The site on this cyclase from Flavobacteriaceae poses a problem of mixed chemistry. Acidic side chains, an arginine and a histidine lie beside a leucine and several aromatic rings, spread over helices and loops. A binder has to cover the nonpolar surface while finding partners for the charged and polar groups it takes out of water.

The target sequence is: MTLFFNARYPYIDINSGGSINGYINAVKSGLMVVDNDTKIIPGHGNLSNKAEYLTFLNMLETVKAAVLKEIENGKTEDEVSENTSLTKTYDDLGYGDHFINSKKMRRTVYQSLKN

The starting binder, a nanobody of 116 residues, is: EVQLVESGGGLVQAGGSLGLSCSASGLTFSTNNMGWYRQAPGKQREFVARIYSDGYISYADTVKGRFTISRDNAKNTVYLQMNSLKPEDTAVYYCSSVNSAPTLYWGQGTLVTVSS

Co-folded model of the target and the binder:
């Protein structure tokens, strides 16, 4: 497993065939691997790691759902990228403080869902 | 009970400097990410700066090079040094804290007024 699940927005390489749905599916597959196929999973020793993994998955699905709703309402890429409300909960937790900022995250998810 | 108490706000001339501090209680300060936000009249609260428990720092583009965030874990205090102040920096400044859960806490705010 090579997914990096910390409290930050991920890089999704649309130009190389990456997508928000592909990233979500990879995270879900990693959860199955962590639970069943990891070398060591103590009965409670990885709760914080599982909680972080699940929190990251919830972030992806929440942002995806918010952007999808905007697309269904006819919003453009620029309108979505400027709508800070779509990511505010995670922005306030610092998810956009690193390489992928909040605006880039919103734009990338839009691009992924529109294609 | 988590409490975040800001101080140091006031009236300052454009081009001047002002230092803010935020004292935290009811939390494990050394493991929390501490930050500053601001809200100008009629605007939404906006991010200013964050300092992580591991020392990583992030600034909003509008304050880079003028503002400096720092922390003193022994005093449970986060600071914001504001230099080269502009009238558009006028706002209520809020301290924030994010723990490992994560849970986000806010202070009551301190008013900074920058006169031209």

Numbering runs sequentially along each chain and follows no antibody scheme. Nothing here is measured in a laboratory: both the structures and the outcomes are computed.

In the starting model, the nanobody's CDR2 gathers around target Asp97. Arg50 forms a salt bridge with it, Tyr52 hydrogen bonds to its side chain and Tyr56 to its backbone, and Ser58 rests against it. Both tyrosines also touch target His98. In CDR3, Val98 and Pro102 cover target Leu93 while Leu104 meets target Asp92, whose backbone is hydrogen bonded by the binder's Arg50 and framework Tyr37.

## Mutant 1: R50H/Y56F

With R50H/Y56F in CDR2, predicted binding is far weaker than for the starting design. Histidine is shorter than arginine and mostly neutral, so it probably cannot maintain the salt bridge to target Asp97, and phenylalanine has no hydroxyl for that residue's backbone. The mutant cannot be placed reliably, and either replacement could be responsible.

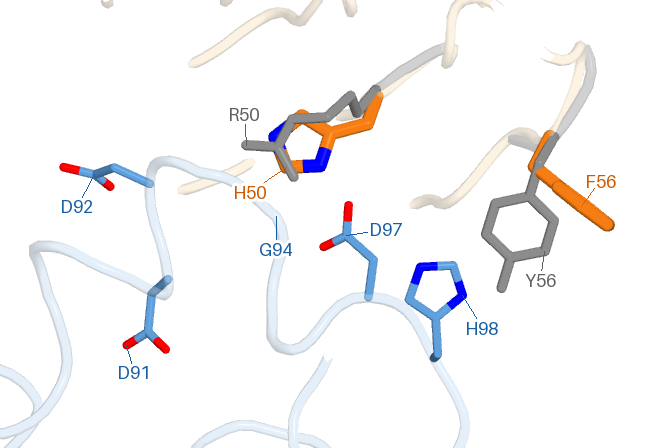
R50H/Y56F laid onto the earlier pose near target Asp92, Asp97 and His98, with old side chains gray, new ones orange and target residues blue. Throughout, dashed lines are the polar contacts of just the one model drawn; the discussion ignores those that don't recur across predictions.

## Mutant 2: Y52F/S58Y

Y52F/S58Y ranks far lower than the starting design. Binder position 52 loses the hydroxyl that bonds to target Asp97 and the Gly94 backbone, while a large ring replaces the small serine beside Asp97. Crowding is plausible, but there is no dependable model of the complex to show it.

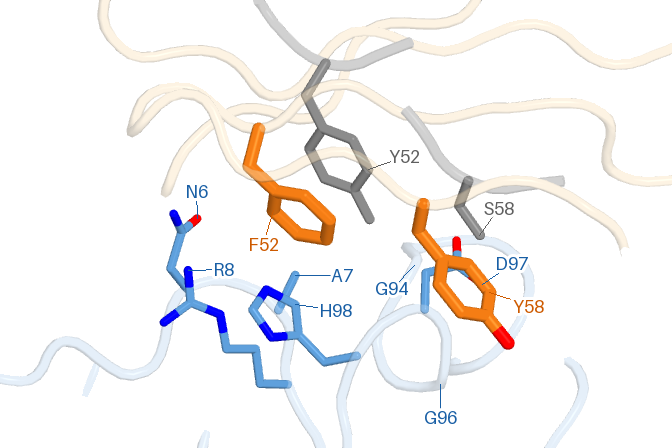
Y52F/S58Y with target Arg8, Gly94, Asp97 and His98.

## Mutant 3: Y52N/S58N

Asparagines at the same positions, Y52N/S58N, are predicted to impair binding, so the starting design stays. The binder's Asn58 gains a hydrogen bond to target Asp97, but Asn52 only grazes Asp97 and His98, and Tyr56 also comes away from that histidine. The lost aromatic cover may outweigh the new bond.

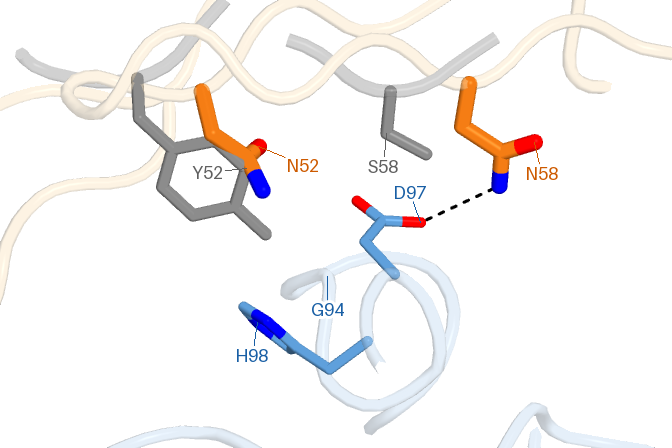
Y52N/S58N beside target Gly94, Asp97 and His98.

## Mutant 4: V98H/L104H

In CDR3, V98H/L104H ranks far below the starting design. The binder's Val98 and Leu104 lie against target Leu93 and Asp92 respectively, and with histidines there no convincing complex emerges. Polar rings may be poor substitutes for aliphatic side chains around a leucine, though the two effects cannot be separated.

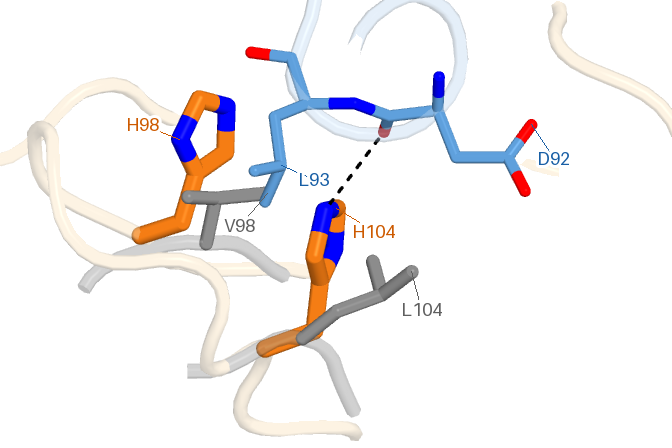
V98H/L104H next to target Asp92 and Leu93.

## Mutant 5: Y52F/S58K

Y52F/S58K is predicted to improve binding and becomes the best design so far. The binder's Phe52 still lies against target Asp97 and His98, without the tyrosine's hydrogen bonds, and Lys58 touches Asp97 as the serine does in the starting model.

The larger change is that the nanobody shifts. Its Tyr37 and Arg50 release the backbone of target Asp92, its Asp54 gains a salt bridge to target Arg8 and a hydrogen bond to His98, and its Tyr56 reaches target Phe99. These new contacts probably more than repay the lost ones. Since mutant 2 also carries Phe52, the choice at position 58 evidently matters.

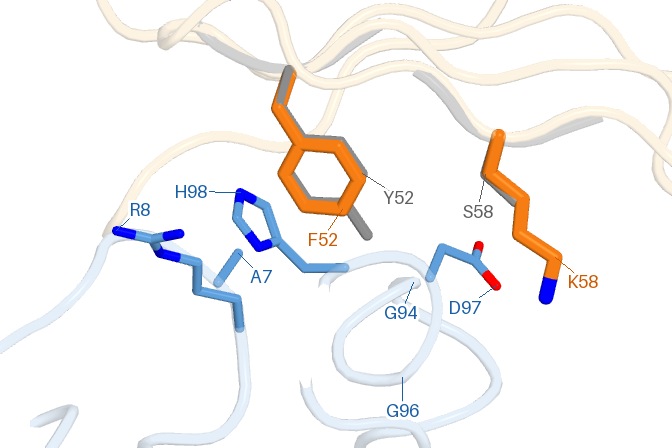
Y52F/S58K, with the old binder laid onto the new pose, near target Arg8, Gly94, Asp97 and His98.

## Mutant 6: T31S/Y56A

Adding T31S/Y56A makes predicted binding far weaker than for the best design so far. In CDR1, Thr31 bonds to target Asn6 through its backbone, which serine could also do. Alanine, however, cannot reproduce the contact of the binder's Tyr56 ring with target His98 and Phe99. That is the likelier cause, although the replacements come together and the mutant's placement is uncertain.

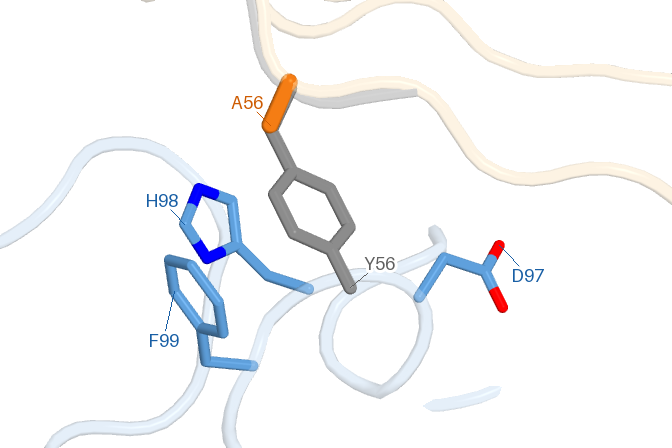
Y56A laid onto the earlier pose, with target Asp97, His98 and Phe99.

## Mutant 7: R50G/Y56F

R50G/Y56F ranks far lower than mutant 5. Glycine removes the side chain that pairs with target Asp97, whereas phenylalanine keeps a ring that could still meet target His98 and Phe99. Suspicion falls on the missing salt bridge, but no trustworthy pose is available to check it.

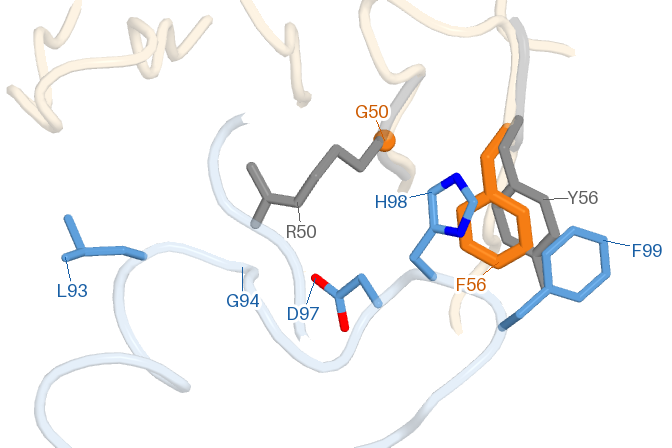
R50G/Y56F superposed on the earlier pose, with target Gly94, Asp97, His98 and Phe99.

## Mutant 8: P102A

The single CDR3 replacement P102A ranks higher and is carried forward. Proline sits against target Leu93 and Tyr95, while alanine only brushes them and Thr55. Elsewhere, the binder's Leu104 settles onto target Leu93 and its Ser53 bonds to target Asn6, although its Ala101 backbone loses a bond to target Thr55. Removing the rigid proline may let the loop, and the nanobody with it, seat more comfortably.

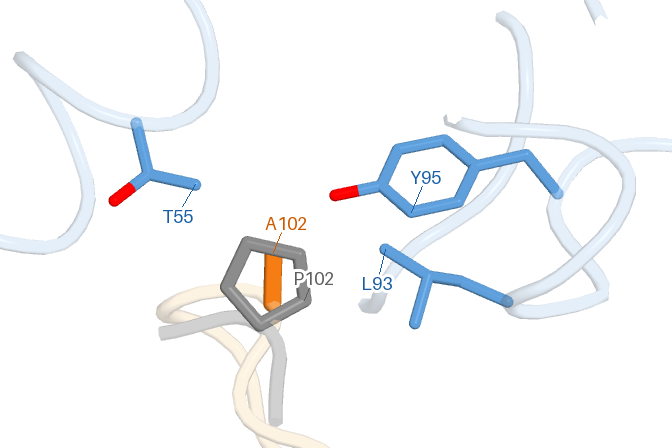
P102A beside target Thr55, Leu93 and Tyr95.

## Mutant 9: R50K

R50K is predicted to impair binding severely relative to mutant 8. Lysine keeps the salt bridge to target Asp97, and the binder's Lys58 forms one too. However, the arginine's contact with target Gly94 disappears, and binder Tyr56 leaves target Phe99. These modest changes hardly explain so large a drop, but they suggest that arginine's reach and flat guanidinium group matter beyond its charge.

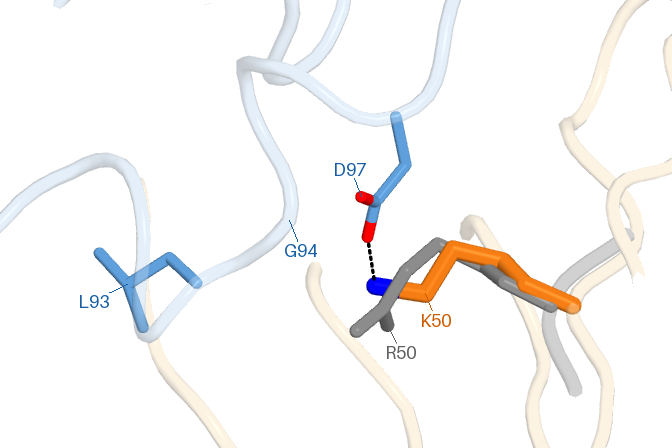
R50K with target Leu93, Gly94 and Asp97.

## Mutant 10: S100T/A101V

With S100T/A101V in CDR3, predicted binding is stronger, and this becomes the best design so far. Threonine stays against target Glu52 and exchanges the serine's hydrogen bond to the target Phe5 backbone for one to that glutamate. Where alanine merely skims target Thr55, valine rests on target Ala51 and Glu52. The larger, branched side chains seem to fit this helix more closely, though neither can be credited alone.

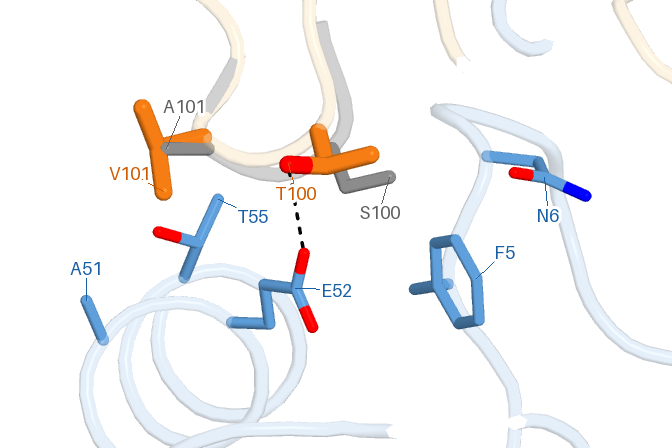
S100T/A101V near target Phe5, Ala51, Glu52 and Thr55.

## Mutant 11: F52Y

Restoring tyrosine with F52Y ranks far lower than the best design so far. The hydrogen bonds to target Gly94 and Asp97 return, as do those from binder Tyr37 and Arg50 to the target Asp92 backbone. Meanwhile binder Asp54 loses target His98, and Tyr56 loses target Phe99. The hydroxyl appears to draw the nanobody back toward its starting arrangement, so added hydrogen bonds need not make a better interface.

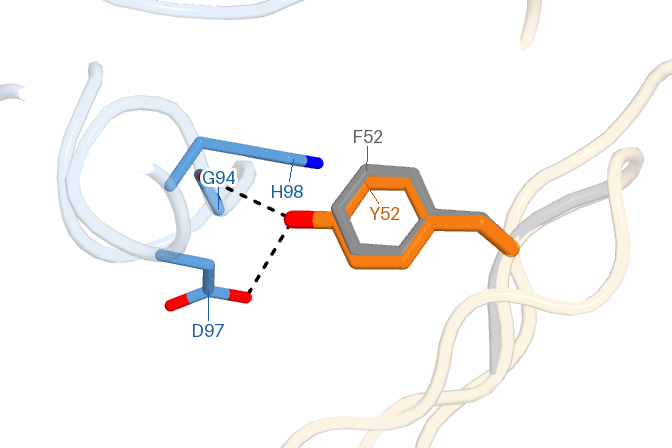
F52Y, with the old binder laid onto the new pose, beside target Gly94, Asp97 and His98.

## Mutant 12: F52L

F52L leaves predicted binding far weaker than for mutant 10. Leucine still touches target Asp97 and His98, but binder Asp54 no longer lies snugly against that histidine, and the bonds to the target Asp92 backbone reappear. Being nonpolar is apparently not enough here, and the flat face of a ring may be what suits this loop.

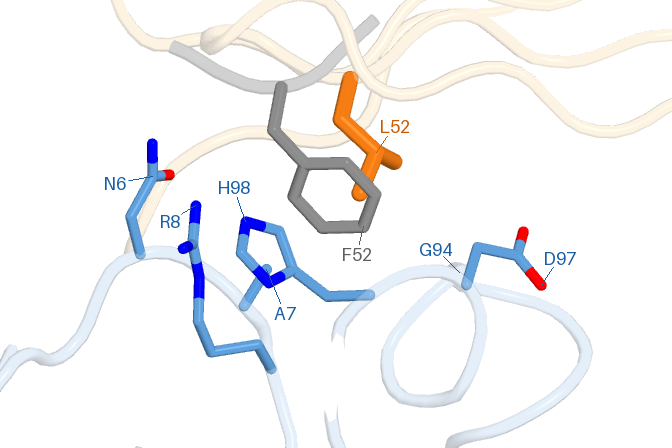
F52L with target Arg8, Gly94, Asp97 and His98.

## Mutant 13: K58S

Restoring serine with K58S ranks lower than the best design so far. Serine adds a hydrogen bond to target Asp97, yet the older pattern returns: the binder regains the target Asp92 backbone, while its Asp54 and Tyr56 let go of target His98 and Phe99 respectively. Together with mutant 11, this indicates that both replacements of mutant 5 contribute, with lysine perhaps helping to hold the shifted pose.

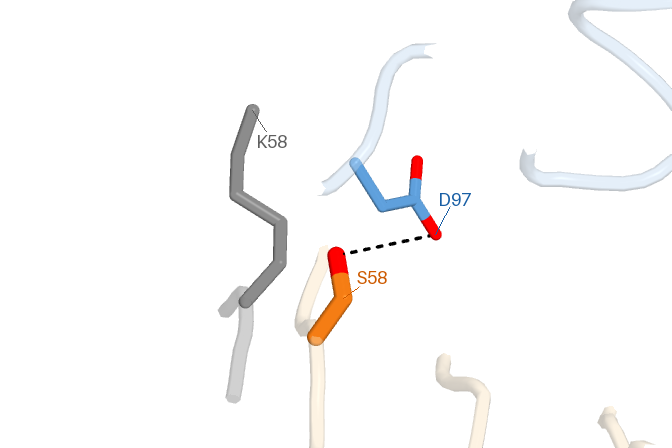
K58S next to target Asp97.

## Mutant 14: F52Q

F52Q is predicted to impair binding greatly. Glutamine hydrogen bonds to target Asp97 and the Gly94 backbone, as tyrosine does, but gives up the ring's close contact with Asp97 and His98. Again the bonds to target Asp92 return as binder Asp54 and Tyr56 lose target His98 and Phe99. A hydrogen bond donor of this length seems to favor the earlier arrangement.

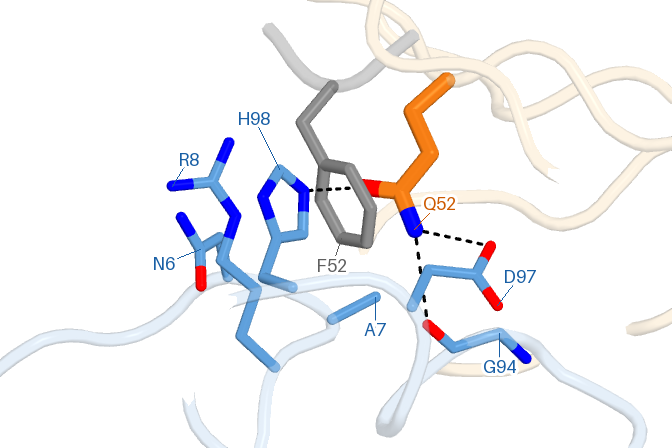
F52Q among target Arg8, Gly94, Asp97 and His98.

## Mutant 15: R50F

R50F ranks far below mutant 10. Arginine touches target Gly94 and pairs with Asp97, and a phenyl ring offers that carboxylate neither a charge nor a donor. No reliable pose results, but this lone replacement supports the idea that losing arginine also hurts mutants 1 and 7.

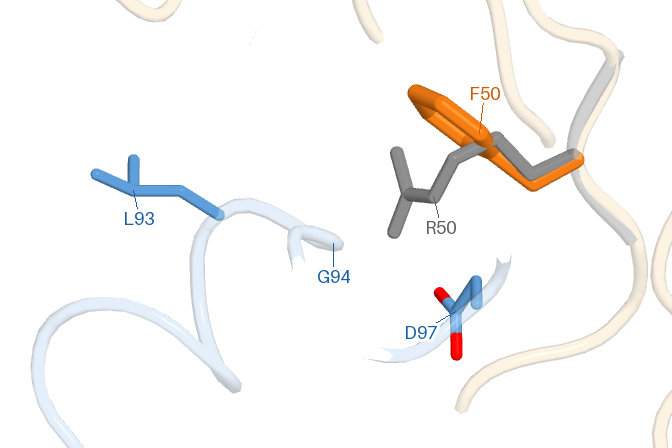
R50F laid onto the earlier pose, near target Leu93, Gly94 and Asp97.

## Mutant 16: V101P/L104F

Predicted binding is far weaker with V101P/L104F. In the best design so far, binder Val101 meets target Ala51 and Glu52, and Leu104 meets target Leu93. Proline could distort CDR3, or phenylalanine could be too bulky. With the complex poorly defined, both remain guesses.

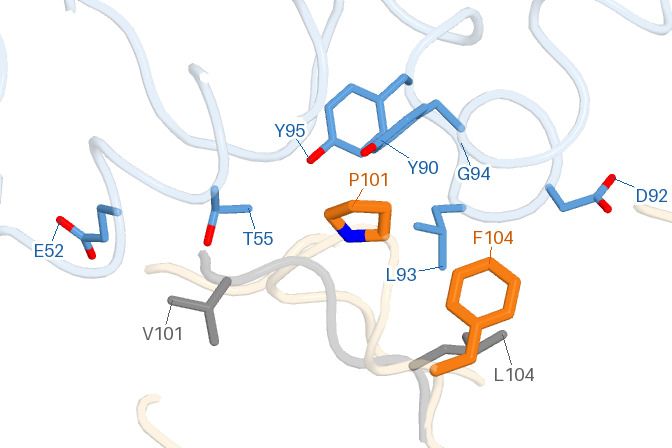
V101P/L104F superposed on the earlier pose, with target Glu52, Thr55, Asp92 and Leu93.

## Mutant 17: K58R/A102F

K58R/A102F ranks far lower than the best design so far. Arginine keeps the positive charge beside target Asp97, while phenylalanine puts a large ring where alanine lightly touches target Thr55, Leu93 and Tyr95. The ring may not fit, but the placement is unreliable and arginine cannot be cleared.

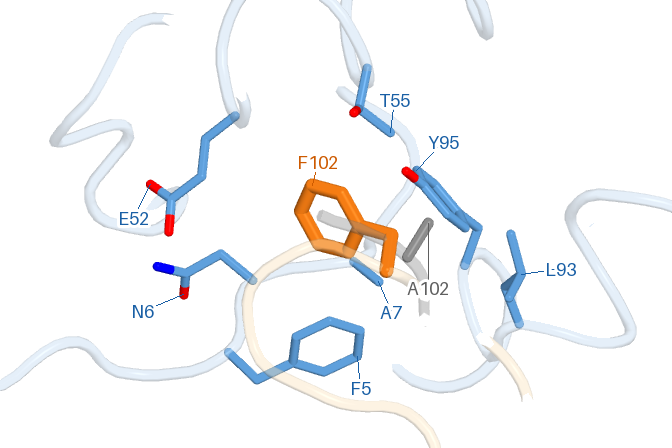
A102F with target Glu52, Thr55, Leu93 and Tyr95.

## Mutant 18: Y56E

Y56E is predicted to impair binding sharply and is not kept. Glutamate stays against target His98 and even hydrogen bonds to it, but the tyrosine's contact with target Phe99 is gone. The probable costs are lost aromatic contact and a new negative charge near target Asp97.

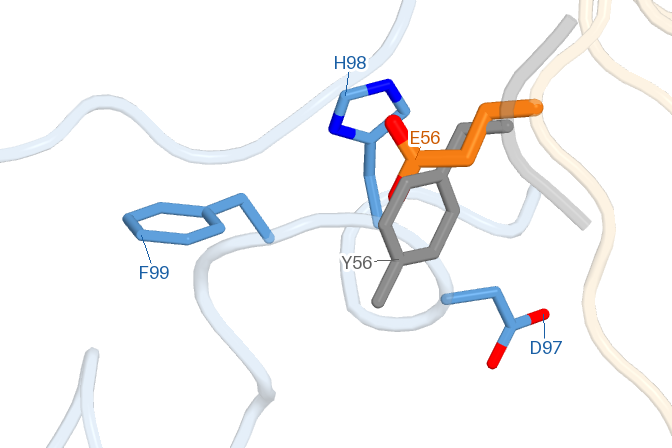
Y56E beside target Asp97, His98 and Phe99.

## What this target wants

The best design overall is mutant 10, which carries Y52F/S58K/S100T/A101V/A102 in place of the starting residues, the alanine coming from P102A. It ranks far higher than the start, and its interface is predicted with confidence.

Its sequence is: EVQLVESGGGLVQAGGSLGLSCSASGLTFSTNNMGWYRQAPGKQREFVARIFSDGYIKYADTVKGRFTISRDNAKNTVYLQMNSLKPEDTAVYYCSSVNTVATLYWGQGTLVTVSS

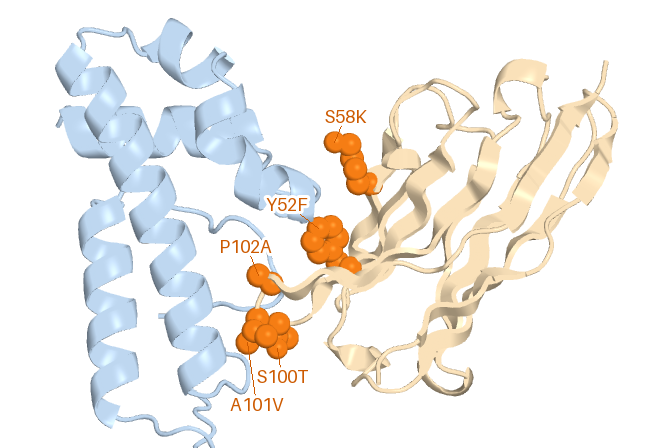
The whole final complex, with the target pale blue, the binder pale orange and side chains that differ from the start as orange spheres.

The predictions favor a CDR2 built around the target loop from Asp97 to Phe99. Binder position 50 needs arginine to pair with target Asp97, and even lysine falls well short. Position 52 does best with phenylalanine against target Asp97 and His98, supported by lysine at 58, while tyrosine at 56 spans target His98 and Phe99. In this pose, binder Asp54 engages target Arg8 and His98, and binder Asn33 and Ser53 bond to target Asn6, although no mutant tests these positions.

In CDR3, the predictions favor side chains of modest size: Thr100 and Val101 against the target helix at Ala51 and Glu52, aliphatic Val98 and Leu104 over target Leu93, and alanine at binder position 102.

They disfavor tyrosine, glutamine or leucine at binder position 52, loss of the ring at 56 and, less certainly, new rings in CDR3. Extra hydrogen bonds to the target's Asp92 and Gly94 backbone look like a poor trade when they come with looser contact at its His98 and Phe99.